# Minibinder substitutions against a bacterial polyvalent protein associated domain

The surface that the binder covers combines one face of a helix, the neighbouring strands and the loops at either end of that helix. It belongs to a bacterial large polyvalent protein associated domain-containing protein, of which this sequence may be a single domain. The binder is a helical minibinder of 79 residues.

Target sequence: MAKQARVKVLHEVPKEYGKDSWVLCFQYVRYEYTDDTEQEGYRFIWRRPNGNMQGARGQARIPSVSKMLELVSMAMAEGWGDRNGDPSGHEDGGTQ

Starting binder: MSAEEEFEAFFSSPEGRKYSPENRKRAYTLYLGAMMEILRQQGVSDDPAELRRLAEEEVRRNPAGMRKQLRQLFAGLEQ

Co-folded model of the target and the binder:
């Protein structure tokens, strides 16, 4: 994709960060492109010790399967999972 | 057997039957979504349909691995 995008974080786990540490996050996000198109999906991204997201172009190294599953489990507990990574207004999901 | 059928076989077992149908679907959706994003970040494809096919192929290749990972997901949810 050659277009530039803003990324809006719609949902994120974990909800709390360790103080002064790198934190791997699992997010549901909206990419808003300069041509006024958009798409939504899931991603993994690191947050730096100061809380700022690491500005990598989606190249987040995941240290273990166990960590990936921990984050997915938190997302499921938060009621995510009504989407397959394809943003849509026709989903009935969102109830708990 | 398809990936969805492998997934459903776990939930038909005595262990898996205790989870609600709503939570089964959410677990599958999130599990596949996370796998698809990992594949996308690795540069395998940018096509969502291809990413889904590849993620489902991994489930078919290693259903025991999927079952272990599902147990981990639901253990976290039961807390």

All structures and effects described here come from computer predictions, and none is measured. Each mutant is built on the running best and compared with it. The first running best is the starting design, which has no reliable placement on the target.

## Gln41Asp/Gln69Tyr

Relative to the running best, Gln41Asp/Gln69Tyr makes the binder a poorer predicted binder of the target. It puts a short acid in the binder's helix 2 and an aromatic ring in helix 4. Neither parent nor mutant docks reliably, so contacts cannot explain the decline. The starting design stays.

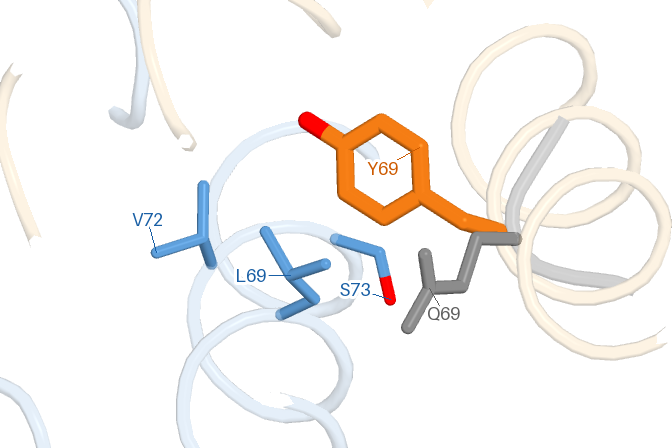
Gln69Tyr is overlaid near target Leu69, Val72 and Ser73, with the old side chain gray, the new one orange and target residues blue. Only one of the repeated predictions is pictured each time, with dashes for its possible hydrogen bonds; the text follows the consensus of the predictions, so the two can differ.

## Leu30Thr/Gln69Trp/Gly76Asn

The Leu30Thr/Gln69Trp/Gly76Asn combination reduces predicted affinity for the target. Helix 2 trades a leucine for a smaller, more polar residue, while helix 4 gains an indole and an amide. The placement remains uncertain, no single substitution can be blamed, and all are dropped.

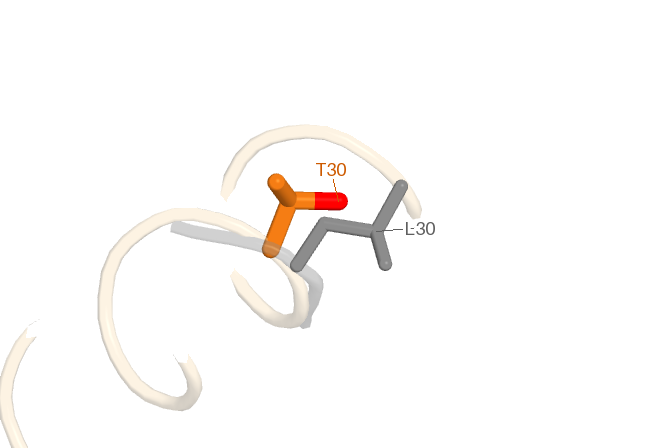
Leu30Thr is shown in overlay, with no target residue close enough to draw.

## Glu22Leu/Arg52Val/Gln72Phe

In our computational screen, Glu22Leu/Arg52Val/Gln72Phe is predicted to weaken binding. Polar residues in binder helices 2, 3 and 4 become hydrophobic, yet the mutant still finds no dependable position. With no contacts to interpret, the cause is unclear, and the starting design remains the running best.

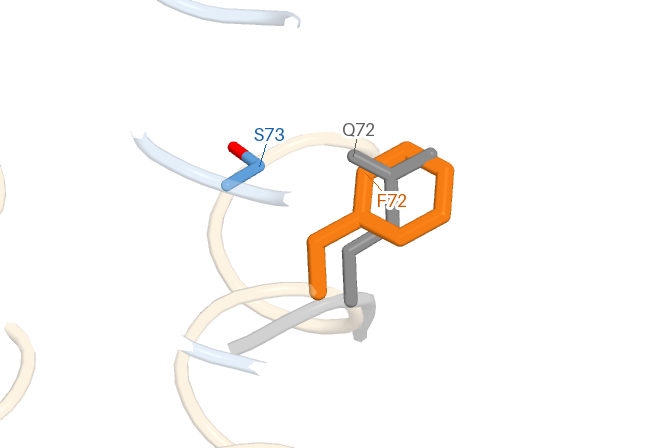
Gln72Phe is overlaid beside target Ser73.

## Gly33Ala

After Gly33Ala, the predicted affinity for the target is higher. The binder now docks in a defined way, with the new methyl group in helix 2 resting against the target's strand residue Tyr42. Alanine favors a helix more than glycine does, so it may both steady helix 2 and fill a small gap beside the ring. Gly33Ala is carried forward.

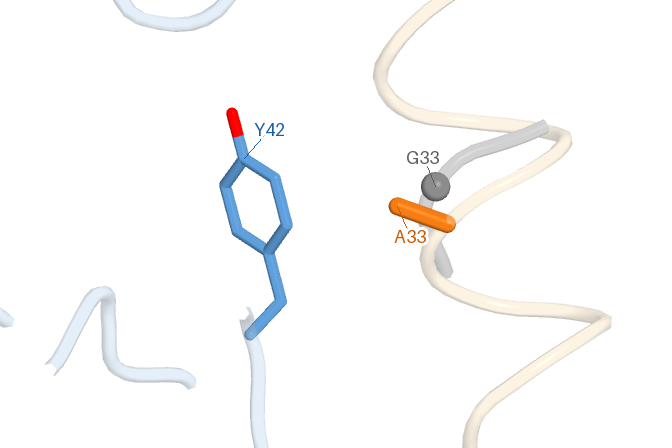
Gly33Ala is shown beside target Tyr42.

## Ala33Arg/Gln41Glu/Leu77Phe

Relative to the running best, Ala33Arg/Gln41Glu/Leu77Phe gives a much poorer predicted binder. In the parent, binder Ala33 meets target Tyr42, binder Gln41 hydrogen-bonds to the backbone of target Phe44, and binder Leu77 lies against target Met76 and Ala77. The mutant has no reliable placement. Arginine may be too large for the space by target Tyr42, but the other substitutions could also contribute. The running best is unchanged.

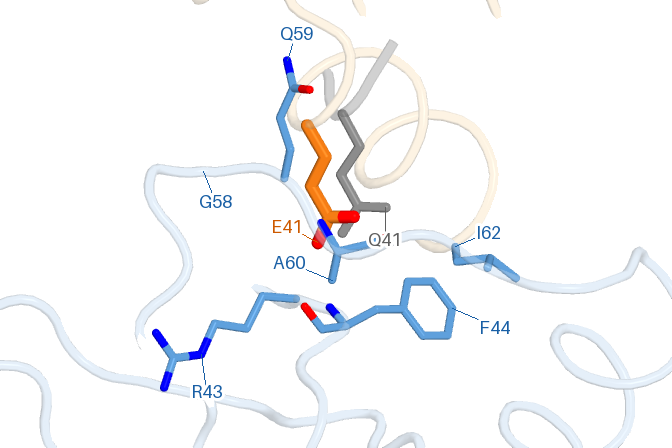
Gln41Glu is overlaid near target Arg43, Phe44, Gln59 and Ala60.

## Leu30Phe/Glu37Phe

The Leu30Phe/Glu37Phe pair greatly reduces predicted affinity. Binder Leu30 normally nestles among target Tyr42, Ala75, Met76, Trp80 and Gly81, while binder Glu37 lies against target Arg43 and Phe44. With rigid rings at both positions in helix 2, the docking becomes uncertain. Crowding is plausible at either site, and neither substitution is kept.

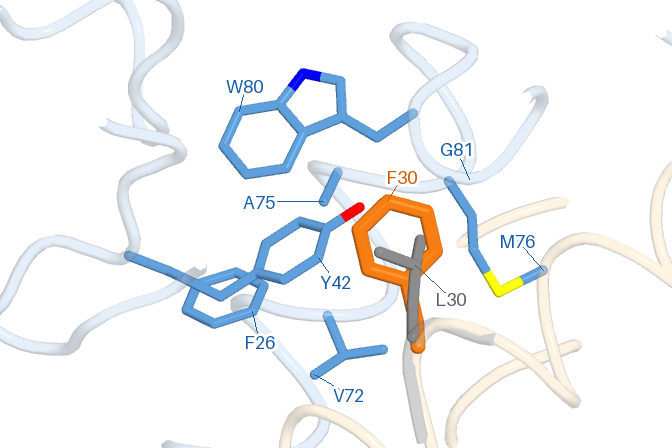
Leu30Phe is overlaid among target Phe26, Tyr42, Ala75, Met76 and Trp80.

## Glu37Arg

Glu37Arg is predicted to weaken binding sharply. The glutamate's contacts with target Arg43 and Phe44 give way to an undefined interface. The substitution would bring a long, positive side chain close to target Arg43, so repulsion or excess length may be responsible. The running best keeps its glutamate.

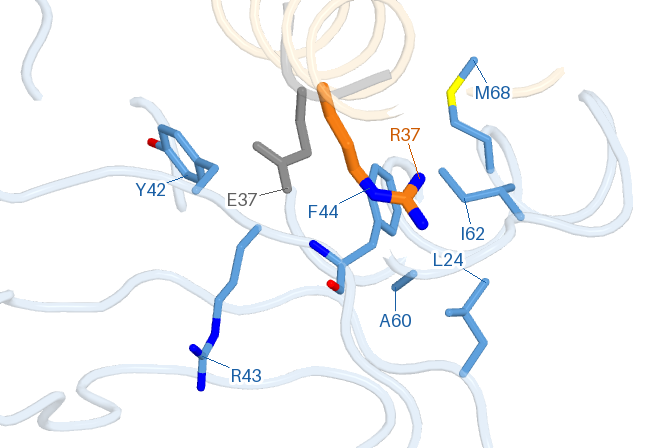
Glu37Arg is overlaid near target Tyr42, Arg43, Phe44 and Ile62.

## Gln69His

After Gln69His, the computed affinity is higher. This helix 4 position touches Val65 and Leu69 of the target helix both before and after, and binder Tyr31 now also reaches target Leu69. A compact, flat ring may sit better on these aliphatic residues than a flexible amide. The larger tyrosine and tryptophan were tried only in combinations on the undocked starting design, so they set no firm size limit. His69 joins Ala33 in the running best.

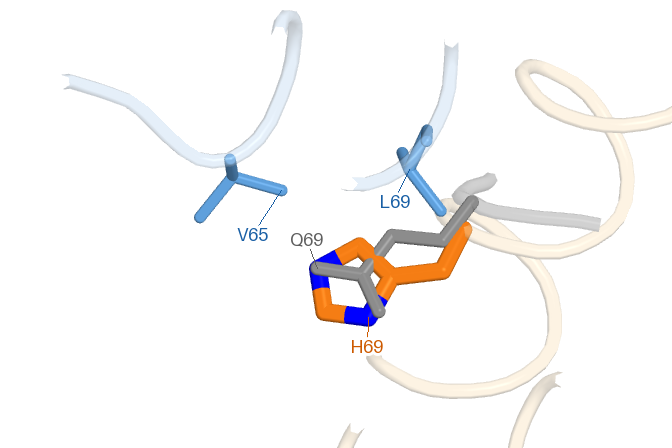
Gln69His is shown against target Val65 and Leu69.

## Asn23Gln/Leu77Phe

Relative to the running best, Asn23Gln/Leu77Phe makes a far poorer predicted binder. Binder Asn23 in helix 2 and Leu77 in helix 4 both touch target Met76, and enlarging them together leaves no trustworthy pose. Space around that methionine may be limited. Leu77Phe has now appeared in two unfavorable combinations, though never alone. The pair is discarded.

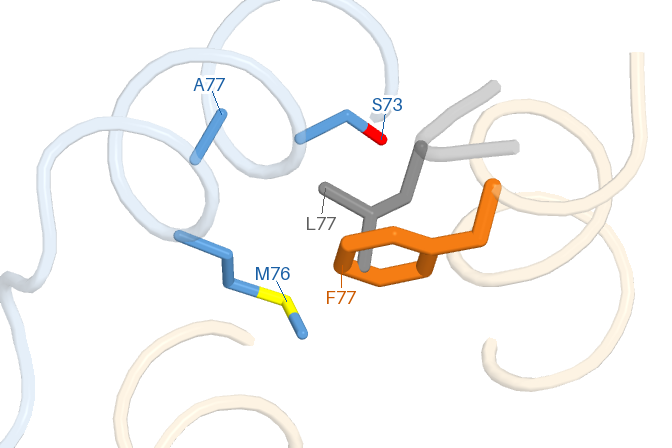
Leu77Phe is overlaid near target Ser73, Met76 and Ala77.

## Leu30Met

The Leu30Met substitution strongly reduces predicted affinity. The leucine's fit between target Tyr42 and the Ala75 to Gly81 stretch is replaced by an uncertain placement. Methionine is hydrophobic and similar in size, which suggests that this pocket needs leucine's branched shape. The mutants containing threonine or phenylalanine here are consistent with that reading. Leu30 stays.

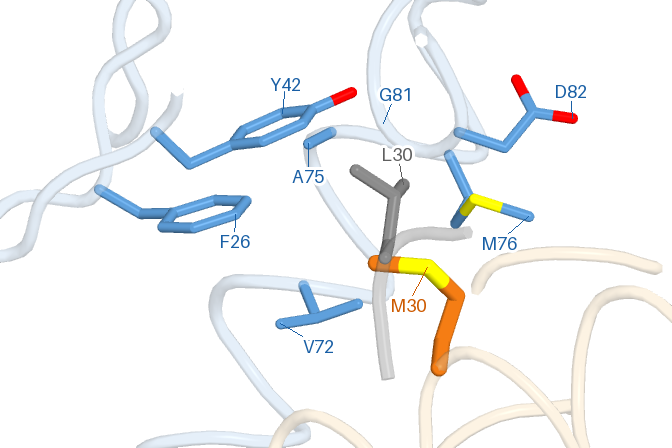
Leu30Met is shown among target Phe26, Tyr42, Val72, Ala75 and Met76.

## Lys25Arg

Lys25Arg is predicted to leave binding essentially unchanged. The lysine in helix 2 only grazes target Gly81, whereas arginine forms a salt bridge with target Asp82. The backbone of binder Leu77 also gains a hydrogen bond to target Ser73. These additions bring no clear benefit, perhaps because exposed polar groups are already well satisfied by water. Lys25 is retained.

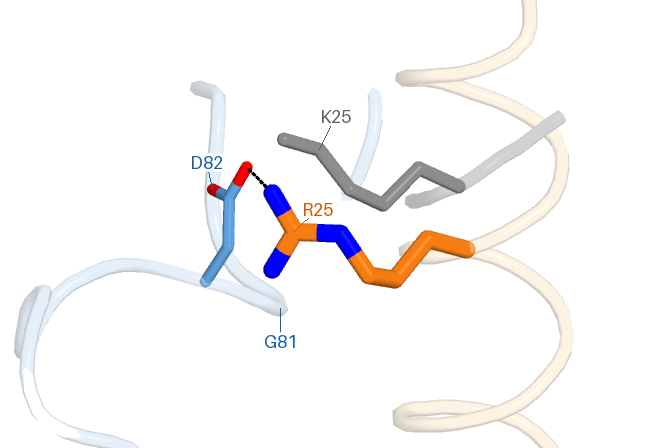
Lys25Arg is shown near target Gly81 and Asp82.

## Ala34Leu/Gln41Phe/Leu77Ala

After Ala34Leu/Gln41Phe/Leu77Ala, the predicted affinity is much lower. The mutant adds bulk where binder Ala34 meets target Phe44 and Met68, removes the amide that bonds to the backbone of target Phe44, and shortens a side chain lying on target Met76. The docking is no longer dependable, and the loss cannot be divided among the substitutions. The mutant is set aside.

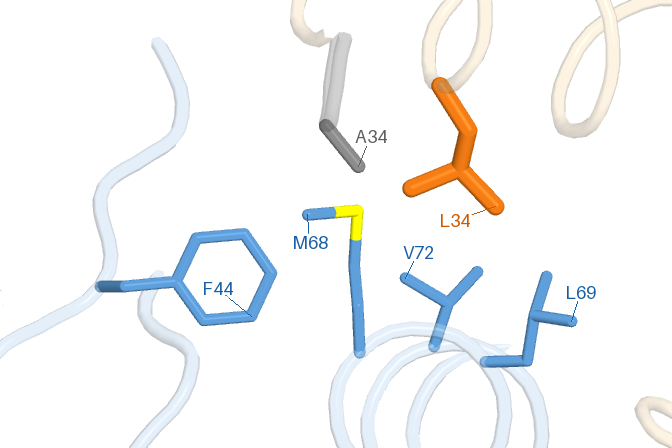
Ala34Leu is shown near target Phe44, Met68, Leu69 and Val72.

## Ala27Ser/Phe74Tyr

Relative to the running best, Ala27Ser/Phe74Tyr yields a much poorer predicted binder. Binder Ala27 in helix 2 and Phe74 in helix 4 both contact target Met76, and the mutant lacks a settled pose. Each substitution adds a hydroxyl, which may be costly to bury against a nonpolar methionine, although either could dominate. Neither is kept.

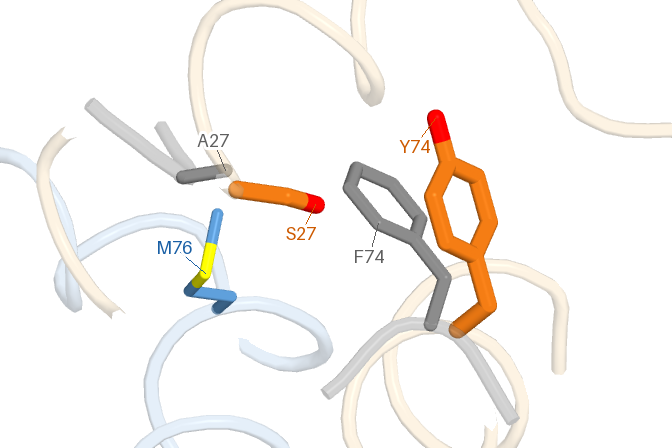
Ala27Ser and Phe74Tyr are shown around target Met76.

## Ala34Leu

The Ala34Leu substitution alone greatly reduces predicted affinity. Alanine fits against target Phe44 and Met68, while leucine leaves the binder without a reliable position. Helix 2 probably approaches too closely here to admit a larger side chain. This substitution could by itself account for the loss in Ala34Leu/Gln41Phe/Leu77Ala. Ala34 stays.

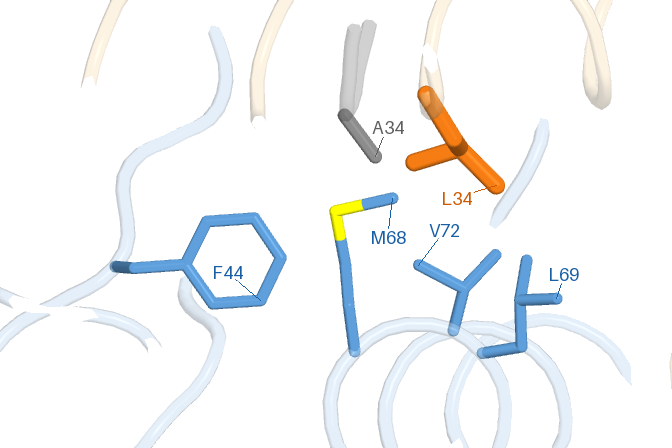
The lone Ala34Leu substitution is shown beside target Phe44 and Met68.

## Arg26Lys/Pro48Val

In our screen, Arg26Lys/Pro48Val is predicted to weaken binding substantially. Binder Arg26 lies along target Met76, Gly79, Trp80 and Gly81, and lysine exchanges that broad contact for a salt bridge with target Asp82. Binder Gln41 also loses its hydrogen bond to the backbone of target Phe44. Position 48, in binder helix 3, has no consistent target contact with either residue. The pair is not carried forward.

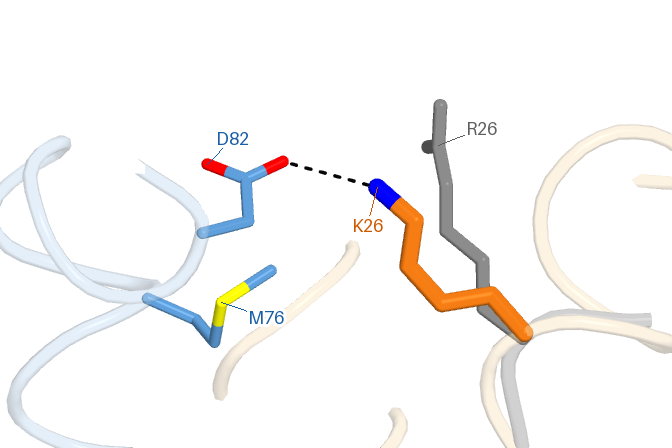
Arg26Lys is overlaid near target Met76 and Asp82.

## Arg26Lys

After Arg26Lys alone, the predicted affinity is much lower, so Pro48Val is not needed for a large loss. This time the binder has no dependable pose at all. Lysine preserves the charge, which suggests that arginine's flat guanidinium group is what suits the target's Gly79 to Gly81 loop. The running best keeps Arg26.

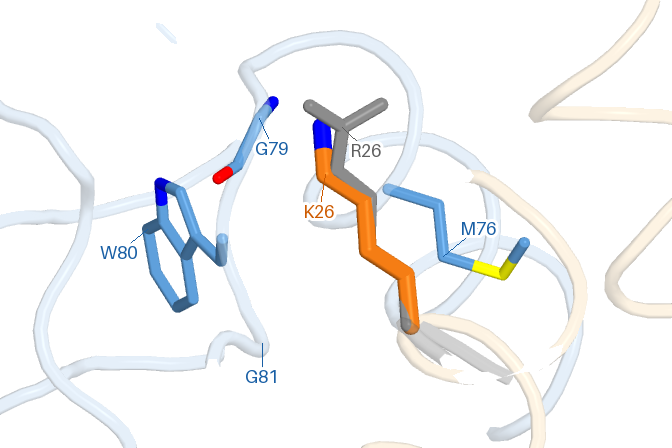
Arg26Lys is overlaid beside target Met76, Gly79, Trp80 and Gly81.

## Arg26Ala

Relative to the running best, Arg26Ala makes a far poorer predicted binder. Alanine removes most of the side chain that covers target Met76 and the following loop, and the placement again becomes uncertain. Together with the lysine mutants, this points to a need for arginine's reach and shape. Arg26 is retained.

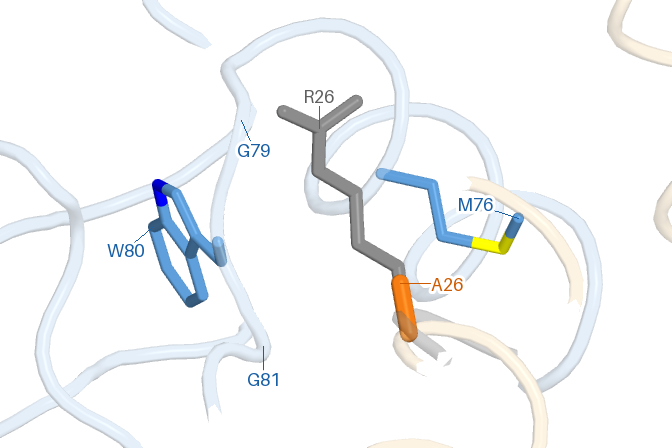
Arg26Ala is overlaid beside target Met76, Gly79, Trp80 and Gly81.

## Ile38Leu/Gln41Phe

The Ile38Leu/Gln41Phe pair enhances predicted affinity. Binder Leu38 keeps the isoleucine's contacts with target Ile62 and Met68. Binder Phe41 gives up the glutamine's backbone hydrogen bond to target Phe44 and its contact with target Ala60, and leans on target Arg61 instead. Binder Thr29 also gains contact with target Tyr42.

Aromatic rings pair well with arginine and leucine suits a helix, so either substitution may help. The result also fits Ala34Leu being the main liability in the earlier mutant containing Phe41. Both substitutions enter the running best.

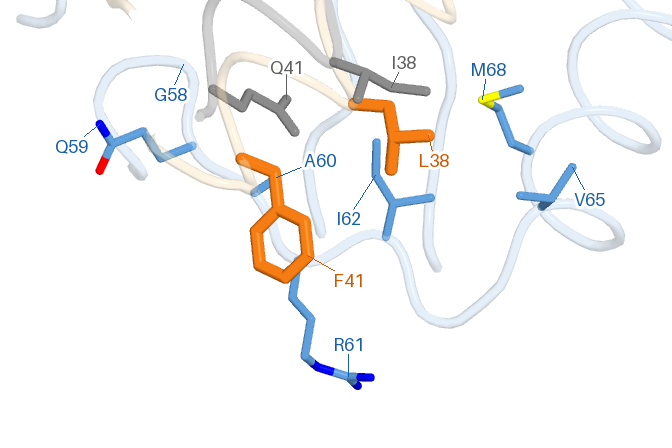
Ile38Leu and Gln41Phe are shown near target Ala60, Arg61, Ile62 and Met68.

## Glu22Arg/Glu37His/Gly76Leu

Glu22Arg/Glu37His/Gly76Leu is predicted to strengthen binding. Binder position 22, previously without a consistent partner, now forms a salt bridge with target Asp82. Binder His37 gives up the glutamate's contact with target Arg43 but keeps Phe44, adds Gln59, Ala60 and Ile62, and hydrogen-bonds to the backbone of target Gly58 and Ala60. Binder Leu76 rests on target Leu69, where glycine only brushed target Ser73.

Elsewhere, binder Lys25 and Arg26 now touch target Asp82 and binder Leu30 reaches target Phe26, while binder Leu73 loses a backbone hydrogen bond to target Ser73. Histidine may suit the loop because it is shorter than arginine and, unlike phenylalanine, can form side-chain hydrogen bonds. No substitution here can be credited alone, and all are kept.

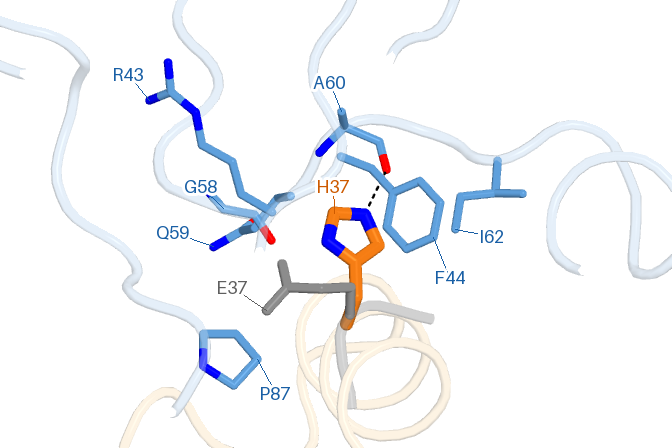
Glu37His is shown near target Phe44, Gly58, Gln59, Ala60 and Ile62.

## The final design

The best design overall carries Glu22Arg/Gly33Ala/Glu37His/Ile38Leu/Gln41Phe/Gln69His/Gly76Leu. It is predicted to bind far better than the starting design, and its modelled interface is well defined.

Final binder: MSAEEEFEAFFSSPEGRKYSPRNRKRAYTLYLAAMMHLLRFQGVSDDPAELRRLAEEEVRRNPAGMRKHLRQLFALLEQ

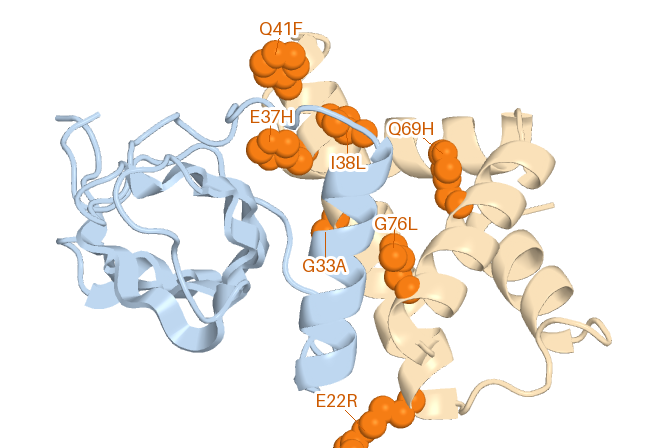
The final complex shows the target in pale blue, the binder in pale orange and the side chains that differ from the start as orange spheres.

## What this target wants from a binder

The predictions favor a closely fitted helix 2 carrying most of the interface. The clearest preferences, from single substitutions, are binder Arg26 along the target's Gly79 to Asp82 loop, Leu30 between target Tyr42 and Met76, Ala33 against target Tyr42, and Ala34 against target Phe44 and Met68.

Helix 4 supports this by covering the target helix, with binder His69 on target Val65 and Leu69. In the final model, binder Ala27, Leu73, Phe74 and Leu77 provide nonpolar cover for target Met76. Evidence from combinations also favors binder His37, Leu38 and Phe41 along the target's Gly58 to Ile62 loop, Arg22 near target Asp82, and Leu76 on target Leu69.

The predictions argue against bulk at binder position 34, arginine at 37, and even conservative replacements at 26 and 30. Less certainly, they disfavor added hydroxyls or larger side chains around target Met76. A salt bridge to target Asp82 brings no predicted gain on its own, and it does not appear to make up for lost packing.